# Reading a nanobody interface on a PIN-family toxin, one edit at a time

A phenylalanine on a helix gives this site its character: it is a greasy ring with an arginine and a glutamate close by in the sequence. A binder here has to satisfy oil and charge almost side by side. The target is the putative toxin component, PIN family, of a toxin-antitoxin system from Cytophagales; PIN domains are typically nucleases that cut RNA.

Target sequence: MSAKRAILDTNLWISFLISKNTLIETLLSTKKLQLVFSNELLDEFIEVAKRPKLKAYFTSNSVENLLRLFSEYAELIEVTSVINICRDYKDNFLLALAIDSQADFLVTGDNDLLVLKNIRDTEIISFAELIEKLKA

That phenylalanine is F70, and its neighbours include R68, S71, E72 and Y73. Nearby lie the strand residues Q34, F37, E75 and L76, and the loop residues K31 and L33.

The binder is a nanobody, numbered straight along its chain rather than by an antibody scheme.

Starting binder sequence: EVQLVESGGGLVQPGGSLRLSCTTSTSLRFLLRTGWYRQAPGKQRELVASIIIGGIKSYADSMKGRFTISRDNARNTVFLEMNNLTTEDTAVYYCNAGRTGPADSKDSYWGQGTQVTVSS

A model of the two together, with the target as the first chain:
Amino acid sequence: MSAKRAILDTNLWISFLISKNTLIETLLSTKKLQLVFSNELLDEFIEVAKRPKLKAYFTSNSVENLLRLFSEYAELIEVTSVINICRDYKDNFLLALAIDSQADFLVTGDNDLLVLKNIRDTEIISFAELIEKLKA
Amino acid sequence: EVQLVESGGGLVQPGGSLRLSCTTSTSLRFLLRTGWYRQAPGKQRELVASIIIGGIKSYADSMKGRFTISRDNARNTVFLEMNNLTTEDTAVYYCNAGRTGPADSKDSYWGQGTQVTVSS
Repeated sequence: MSAKRAILDTNLWISFLISKNTLIETLLSTKKLQLVFSNELLDEFIEVAKRPKLKAYFTSNSVENLLRLFSEYAELIEVTSVINICRDYKDNFLLALAIDSQADFLVTGDNDLLVLKNIRDTEIISFAELIEKLKA
Repeated sequence: EVQLVESGGGLVQPGGSLRLSCTTSTSLRFLLRTGWYRQAPGKQRELVASIIIGGIKSYADSMKGRFTISRDNARNTVFLEMNNLTTEDTAVYYCNAGRTGPADSKDSYWGQGTQVTVSS
């Protein structure tokens, strides 16, 4: 299959930095996956990654390297839809990004999103599920 | 479609300075990268400087701190400050921007170029 387009939430990216998980880099470089971002999602990641309590777990170079990876393998989507399904604005924003980008997957560990199963044509799945689907 | 318009080129003596401007038809915040390339006659186009998401700047080694890339989001403009110019800096300078990946992707956009000539 050609590259699948996926939205990964901020907590997942932070988890990859802490665990030094490099599988995502391989998926991107072999073109199995293309990242979907918006400015709001990027700003959230940058803000969280700069928090003092998290700096103990990773270096500024590792964050910079990830941002370079984003600039090489991502597409940037302007979000214009307004979604009010969830109580949390950040969750609704991810759903809006999924609709406006027509991404194949919204990848998250947030059970409040996972219970929805999908939004329009976007499947809402865990990272483990993403890996299983990309093997097919 | 993103349109890029360069300006600020011209004739300058060795040791001089120029400021190039690139105005974009879209907000800079919707671009993953913006940058400057140059092409001298008979040479391949080469990267001069870029700025990507997070404000991370990169420069070709040959610039040796003489060039500075910056941007003004309010004016949708990317700048290249060029100082201590030499005849080797004579080239057409191109603005480049993209919503996706490397400069050769289909969502990568180029300006028309602006001529910089360094001559005594």

In the starting model, the binder's CDR1 and CDR2 already meet the target's helices: I53 rests on L42 and F70, I56 on E64 and L67, and S58 hydrogen-bonds to R68. Every structure here is a computer model, and every effect on binding is a prediction drawn from such models, not a measurement. Each round makes one edit to the best design so far.

## Round 1: D104F

Binder residue D104 sits in CDR3 and makes no lasting contact with the target. What happens when this small acid becomes a large aromatic ring?

The edit is predicted to be advantageous, and F104 is carried forward. The new ring lies against the target's A3, K31, L33, Q34 and Y73. Elsewhere in CDR3, the backbone of A103 gains a hydrogen bond to K31. A likely reason is that a nonpolar ring can use the greasy surface of L33 and Y73, which a charged aspartate could not.

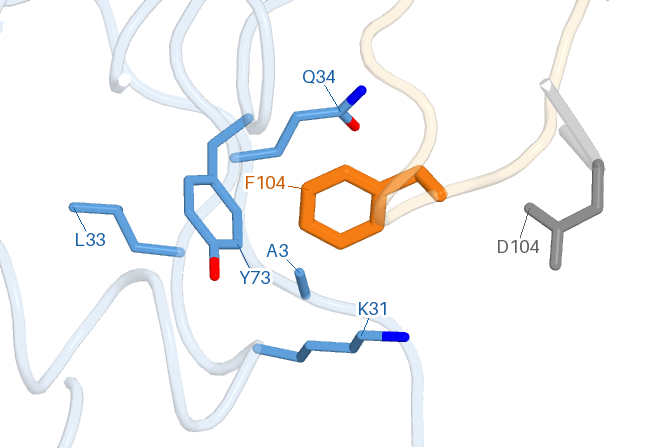
D104F, with the old side chain in gray, the new one in orange and target residues A3, K31, L33, Q34 and Y73 in blue; the old binder is laid onto the new pose. The close-ups each come from a single predicted structure, whose polar contacts are dashed; a bond that most other predictions lack is treated as absent in the text.

## Round 2: G101K

G101, also in CDR3, has no side chain to offer; its backbone shares a hydrogen bond with the backbone of target residue A74. How does a long, positively charged lysine fare in its place?

This edit too is predicted to be advantageous, so K101 joins F104 in the best design so far. Yet the lysine's side chain shows no contact of its own: the backbone at 101 now hydrogen-bonds to Q34 instead. Nearby, binder R33 gains a hydrogen bond to the backbone of S71, while R99 loses its backbone pairing with L76. The contacts trade places without explaining the gain.

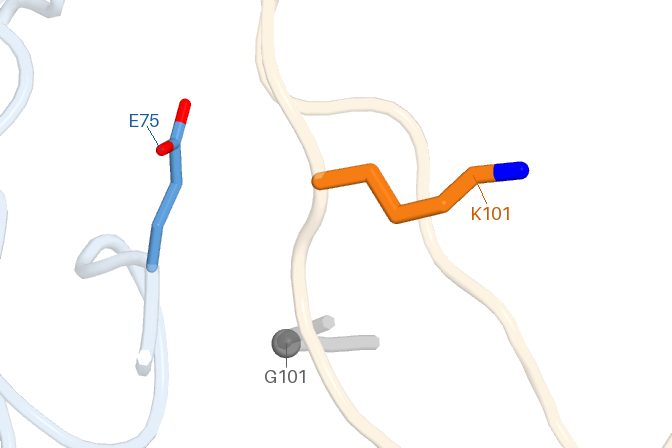
G101K, with the old binder laid onto the new pose and target residue E75 drawn.

## Round 3: P102R

Next along CDR3, P102 rests against the target's R5 and E75. Arginine would bring a positive charge close to R5, which is positive already. Does the swap help or hurt?

It is predicted to be advantageous, and R102 is carried forward. The arginine does lie against R5, like charge near like charge, but its side chain also hydrogen-bonds to the backbone of S101. Binder L32 and I53 gain contacts too, with S71 and F37. The new hydrogen bond probably outweighs the repulsion, since proline's side chain cannot form one.

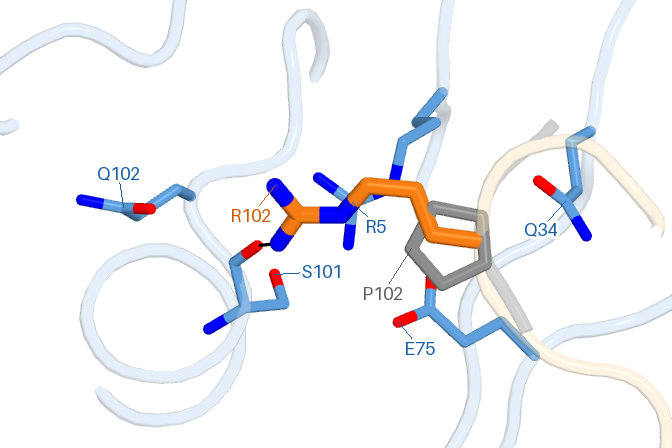
P102R, with target residues R5, Q34, E75, S101 and Q102 drawn.

## Round 4: K106R

K106, near the end of CDR3, forms a salt bridge with the target's E72. Arginine is positive as well, though its charge is spread over a broader group. Does the exchange matter?

Hardly: the edit is predicted to be tolerated, with no clear change, and K106 stays. R106 makes the same salt bridge to E72, while L32 loses its backbone hydrogen bond to S71. The likely lesson is that E72 asks for a positive charge here and is not particular about which residue supplies it.

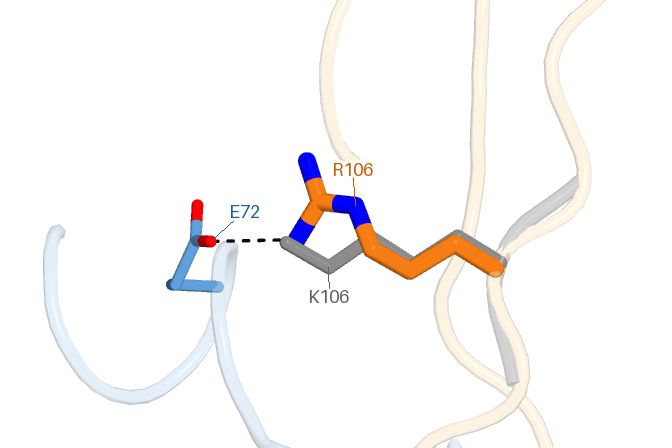
K106R, with target residue E72 drawn.

## Round 5: I53W

In CDR2, I53 nestles among the target's F37, L42, F70 and S71. Tryptophan is also nonpolar but far bulkier. Can this greasy patch make use of the extra surface?

The edit is predicted to be severely damaging, and I53 is kept. W53 still touches F37, L42 and F70, and it exchanges S71 for A74 and L76. What disappears lies elsewhere: the L32 backbone hydrogen bond to S71 and the R102 hydrogen bond to the backbone of S101. Tryptophan is probably too large to fit without disturbing its surroundings.

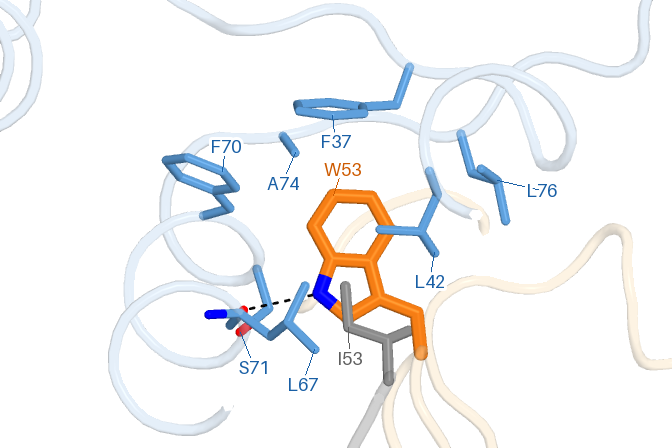
I53W, with target residues F37, L42, L67, F70, S71, A74 and L76 drawn.

## Round 6: A103N

A103 in CDR3 touches the target through its backbone, which hydrogen-bonds to Q34. Asparagine adds a polar side chain while leaving that backbone in place. Is there anything for it to do?

There is, yet the edit is only predicted to be tolerated, about level with the best design so far, and A103 stays. N103 gains a hydrogen bond to the target's S2 and keeps the one from its backbone to Q34. Meanwhile I53 gives up F37 and picks up L67. One more polar contact, probably at the edge of what matters, buys no clear predicted benefit.

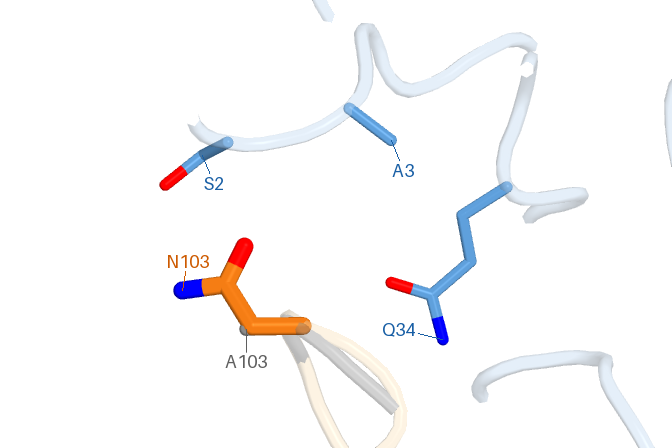
A103N, with target residues S2, A3 and Q34 drawn.

## Round 7: I52F

I52, in CDR2, lies against the target's R68 and S71. Phenylalanine keeps the nonpolar character but replaces a compact branched chain with a flat ring. Is being greasy enough?

Apparently not: this edit is predicted to be severely damaging, and I52 remains. The modelling gives no trustworthy placement for the altered binder, so there are no new contacts to read. The ring's greater size is a plausible cause, but without a reliable pose that stays a guess.

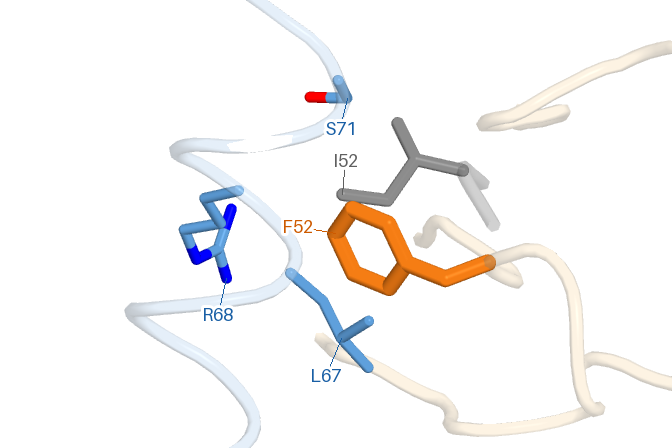
I52F, with target residues L67, R68 and S71 drawn.

## Round 8: R33L

In CDR1, the side chain of R33 hydrogen-bonds to the backbone of the target's S71. Leucine is nonpolar and cannot hydrogen-bond through its side chain. How much hangs on that one contact?

A great deal, it seems, for the edit is predicted to be severely damaging and R33 is retained. Here again the model settles on no dependable pose, so the replacement's contacts cannot be described. The probable reason is the loss of a polar, charged side chain where the target's backbone offers a hydrogen-bonding partner.

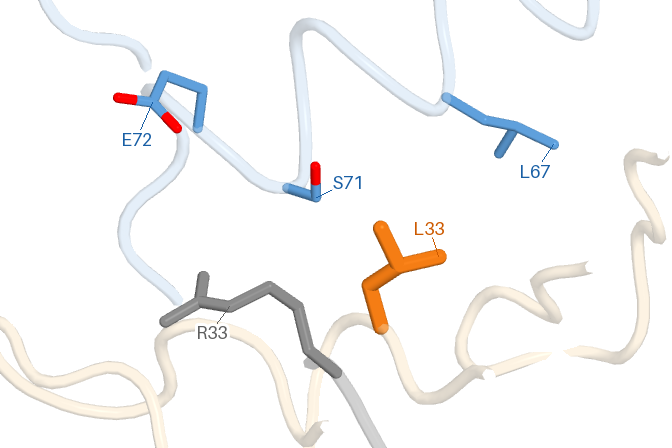
R33L, with target residues L67, S71 and E72 drawn.

## Round 9: R102L

The arginine introduced at 102 lies close to the like-charged R5 and hydrogen-bonds to the backbone of S101. Leucine would remove the repulsion and the hydrogen bond together. Which counts for more?

The edit is predicted to be severely damaging, so R102 stays. L102 keeps no stable contact with the target at all. Other contacts go as well: the R29 salt bridge with D43, F30 against L76, and the L32 backbone hydrogen bond to S71. It seems the arginine's hydrogen bond is worth more than relief from a nearby like charge.

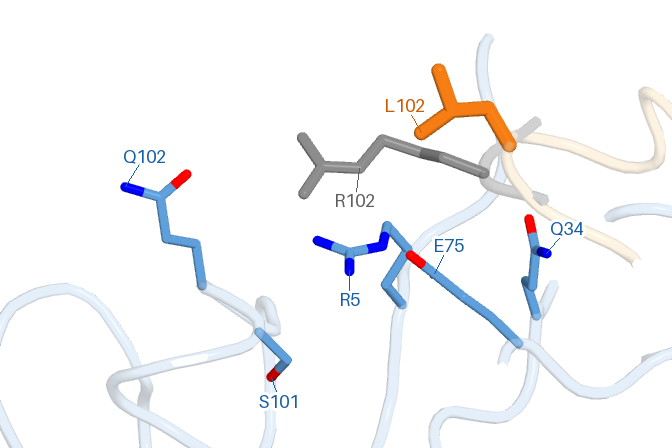
R102L, with target residues R5, Q34, E75, S101 and Q102 drawn.

## Round 10: F104Y

F104 now rests on the target's A3, K31, Q34 and Y73. Tyrosine has nearly the same shape plus one hydroxyl group. Does a chance to hydrogen-bond improve the ring?

No: the edit is predicted to be damaging, though less so than the harshest changes, and F104 is kept. Y104 does hydrogen-bond to the backbone of L33 and Q34, and it still lies against K31, Q34 and Y73, but it loses A3. I53 also trades F37 for L67. Perhaps the polar hydroxyl costs more in this partly greasy setting than its new bonds return.

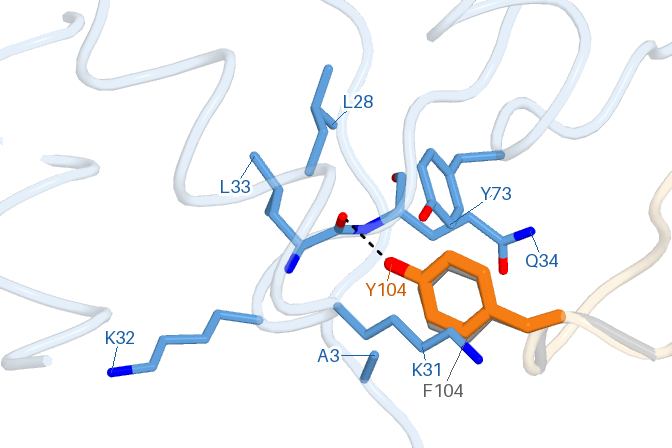
F104Y, with target residues A3, L28, K31, K32, L33, Q34 and Y73 drawn.

## Round 11: F104M

At the same position, with the same four target neighbours, methionine offers a nonpolar side chain that is long and flexible instead of flat and aromatic. Will any greasy side chain do?

This edit is also predicted to be damaging, and F104 holds its place. M104 still reaches K31, Q34 and Y73, and its backbone hydrogen-bonds to Q34, but A3 is lost. In CDR1, the backbone hydrogen bonds from R29 to N39 and from L32 to S71 vanish. A rigid ring probably covers this patch better than a flexible chain.

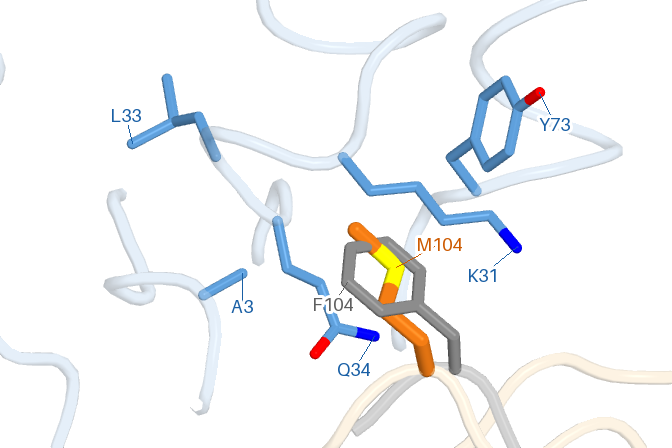
F104M, with target residues A3, K31, L33, Q34 and Y73 drawn.

## Round 12: T100I

T100 in CDR3 does two jobs: its side chain hydrogen-bonds to the backbone of the target's E72, and it also rests against Y73. Isoleucine is branched like threonine but lacks the hydroxyl. Can shape stand in for polarity?

The edit is predicted to be severely damaging, and T100 is kept. I100 lies against E72 with no hydrogen bond, and the contact with Y73 is gone. L32 and I53 lose contacts with S71 and F37 as well. The missing hydroxyl is the likeliest culprit.

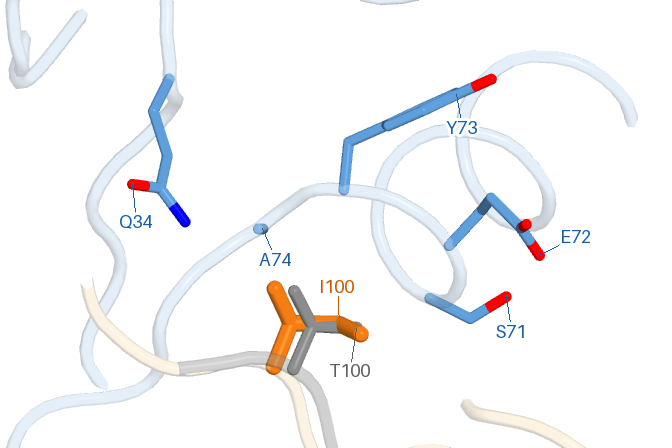
T100I, with target residues Q34, S71, E72, Y73 and A74 drawn.

## Round 13: G54A

G54, in CDR2, only grazes the target's I46 and L67. Alanine adds a single methyl group, the smallest side chain there is. Could so modest a change matter?

It could: the edit is predicted to be severely damaging, and G54 stays. The model finds no reliable pose for the altered binder, so the contacts cannot say why. Glycine allows backbone shapes that other residues resist, and the loop may depend on that freedom, or there may simply be no room for the methyl.

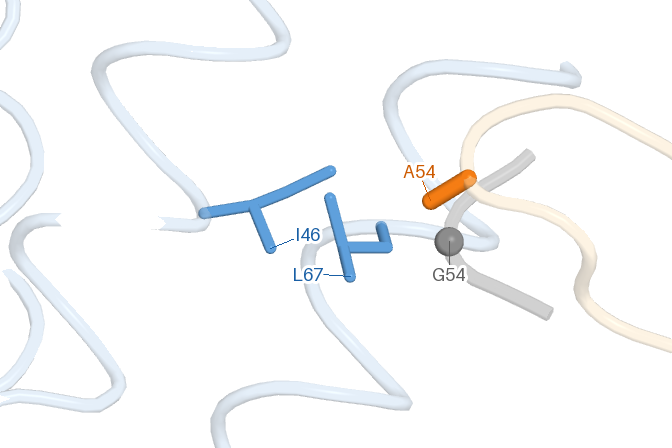
G54A, with target residues I46 and L67 drawn.

## Round 14: L32F

L32, in CDR1, sits against the target's F37, S71 and L76, and its backbone hydrogen-bonds to S71. Phenylalanine is nonpolar too, but larger and flat. Does a ring suit this spot as it suits position 104?

It does not: the edit is predicted to be severely damaging, and L32 remains. No believable pose emerges, so its new contacts are unknown. Size is the plain difference between the two side chains, and the space around L32 is probably too snug for a ring.

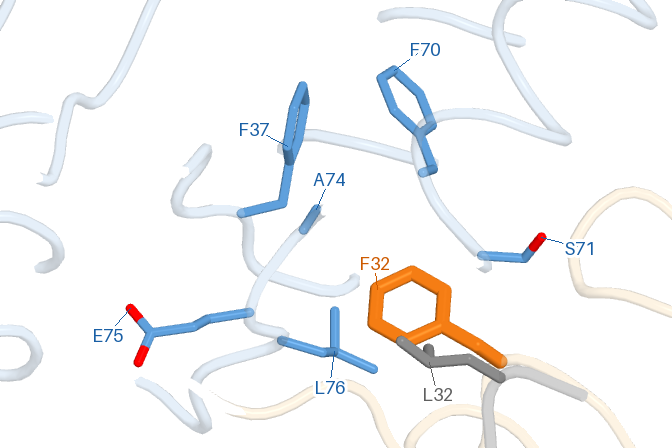
L32F, with target residues F37, F70, S71, A74, E75 and L76 drawn.

## Round 15: F30H

F30 in CDR1 lies against the target's L76 and E78. Histidine is also aromatic, but smaller and polar. Is it the ring or the greasiness that counts?

The edit is predicted to be severely damaging, and F30 is kept. H30 merely brushes N39 and L76. Losses spread to its neighbours: L32 and R33 both drop their hydrogen bonds to S71, and I53 leaves F37. A polar ring is probably a poor partner for the nonpolar L76.

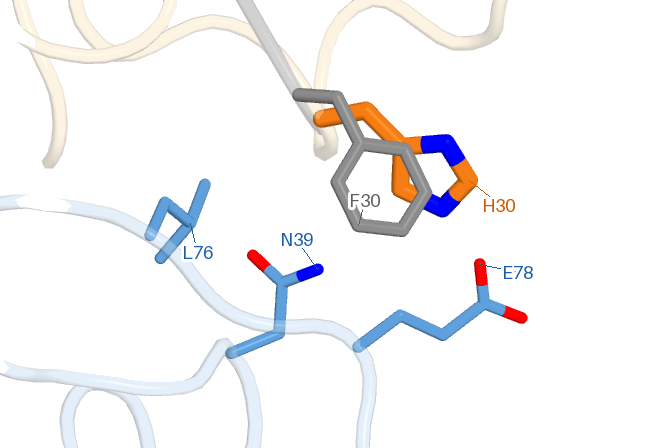
F30H, with target residues N39, L76 and E78 drawn.

## Round 16: R33Q

Back at R33, whose side chain hydrogen-bonds to the backbone of S71, glutamine can also hydrogen-bond, but it is shorter and uncharged. Is a polar group alone sufficient?

The prediction says no: the edit is severely damaging, and R33 stays. Q33 finds no lasting contact with the target, and F30, I53 and T100 each lose one, with L76, F37 and Y73 respectively. Glutamine is probably too short to do arginine's work here, though its missing charge may also matter.

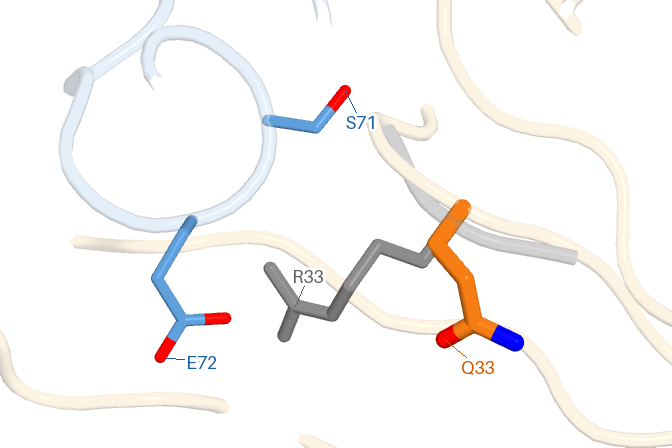
R33Q, with target residues S71 and E72 drawn.

## Round 17: T100L

T100 again, with its hydrogen bond to the backbone of E72 and its contact with Y73. Leucine is greasy like isoleucine but branches further along the chain. Does that rescue a nonpolar residue here?

The edit is predicted to be severely damaging, and T100 is retained. L100 does keep Y73 and adds A74, but the hydrogen bond to E72 is gone, as are those from L32 and R33 to S71. More nonpolar contact apparently does not make up for threonine's hydroxyl.

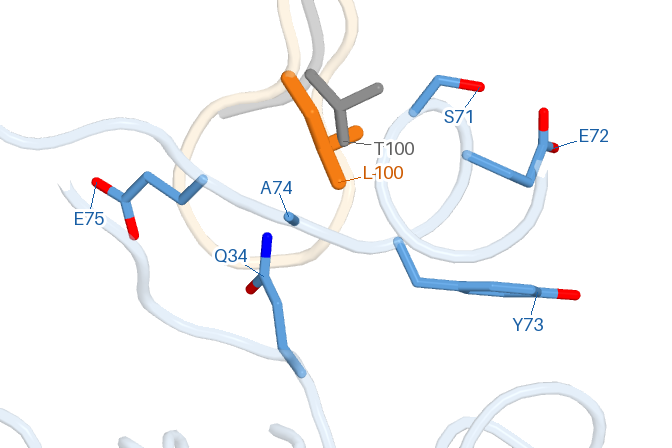
T100L, with target residues Q34, S71, E72, Y73, A74 and E75 drawn.

## Round 18: F104V

At position 104, the ring touches A3, K31, Q34 and Y73. Valine is nonpolar but much smaller. How little bulk can this spot accept?

More than valine has: the edit is predicted to be severely damaging, and F104 stays. V104 makes only a faint contact with Q34. A103 now leans on Q34 too, but R29 loses its salt bridge with D43, and F30 and L32 lose contacts with L76 and S71. Valine is probably too small to cover the patch.

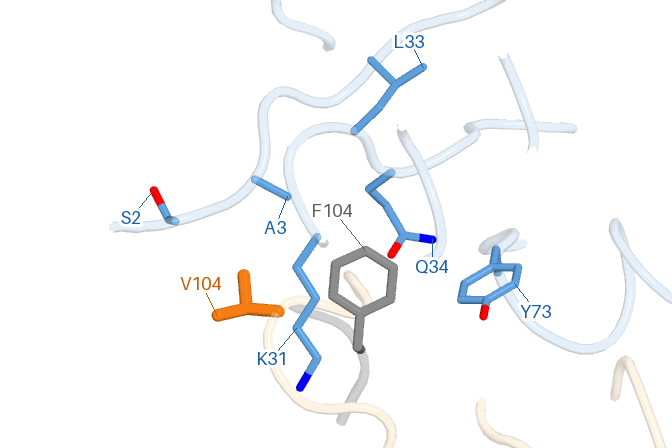
F104V, with target residues S2, A3, K31, L33, Q34 and Y73 drawn.

## The design that emerges

The overall best is the design reached in round 3, carrying D104F, G101K and P102R. It is predicted to be far better than the starting binder.

Final binder sequence: EVQLVESGGGLVQPGGSLRLSCTTSTSLRFLLRTGWYRQAPGKQRELVASIIIGGIKSYADSMKGRFTISRDNARNTVFLEMNNLTTEDTAVYYCNAGRTKRAFSKDSYWGQGTQVTVSS

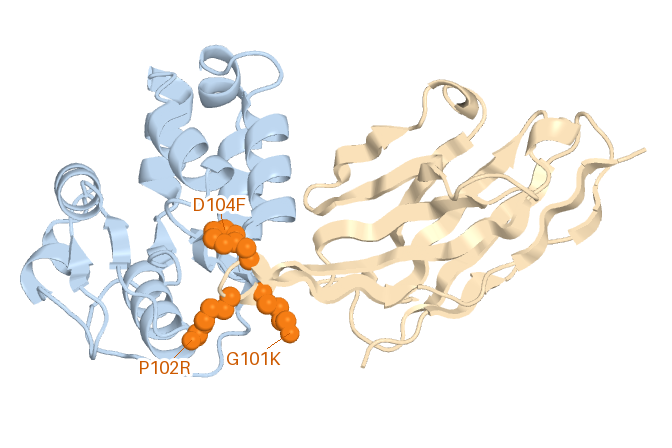
The whole final complex, with the target in pale blue, the binder in pale orange, and the side chains that differ from the start as orange spheres.

## What this target wants from a binder

The predictions favor a large, nonpolar aromatic ring at 104, against A3, K31, Q34 and Y73. Phenylalanine does better there than aspartate, tyrosine, methionine or valine. At 102 they favor arginine over proline and leucine, probably for its hydrogen bond to the backbone of S101, despite R5 nearby. Lysine is favored over glycine at 101, but for no visible reason.

Polar side chains are needed where the target's backbone can be reached: arginine at 33 for S71, and threonine at 100 for E72. Nonpolar replacements fail at both in the predictions, and glutamine fails at 33. Position 106 wants a positive charge facing E72, from lysine or arginine alike. Position 103 accepts alanine or asparagine.

The greasy contacts are particular about size. The predictions favor leucine at 32 and isoleucine at 52 and 53, and disfavor the larger aromatic rings tried there. They favor phenylalanine over histidine at 30, and glycine over alanine at 54. R29, I56 and S58 also touch the target, but no edit tests them, so their importance remains open.

The things to avoid, then, are extra bulk in CDR2 and at L32, greasy side chains in place of hydrogen-bonding ones, and the assumption that a new contact means a better binder: the added hydrogen bonds of Y104 and N103 bring no predicted gain.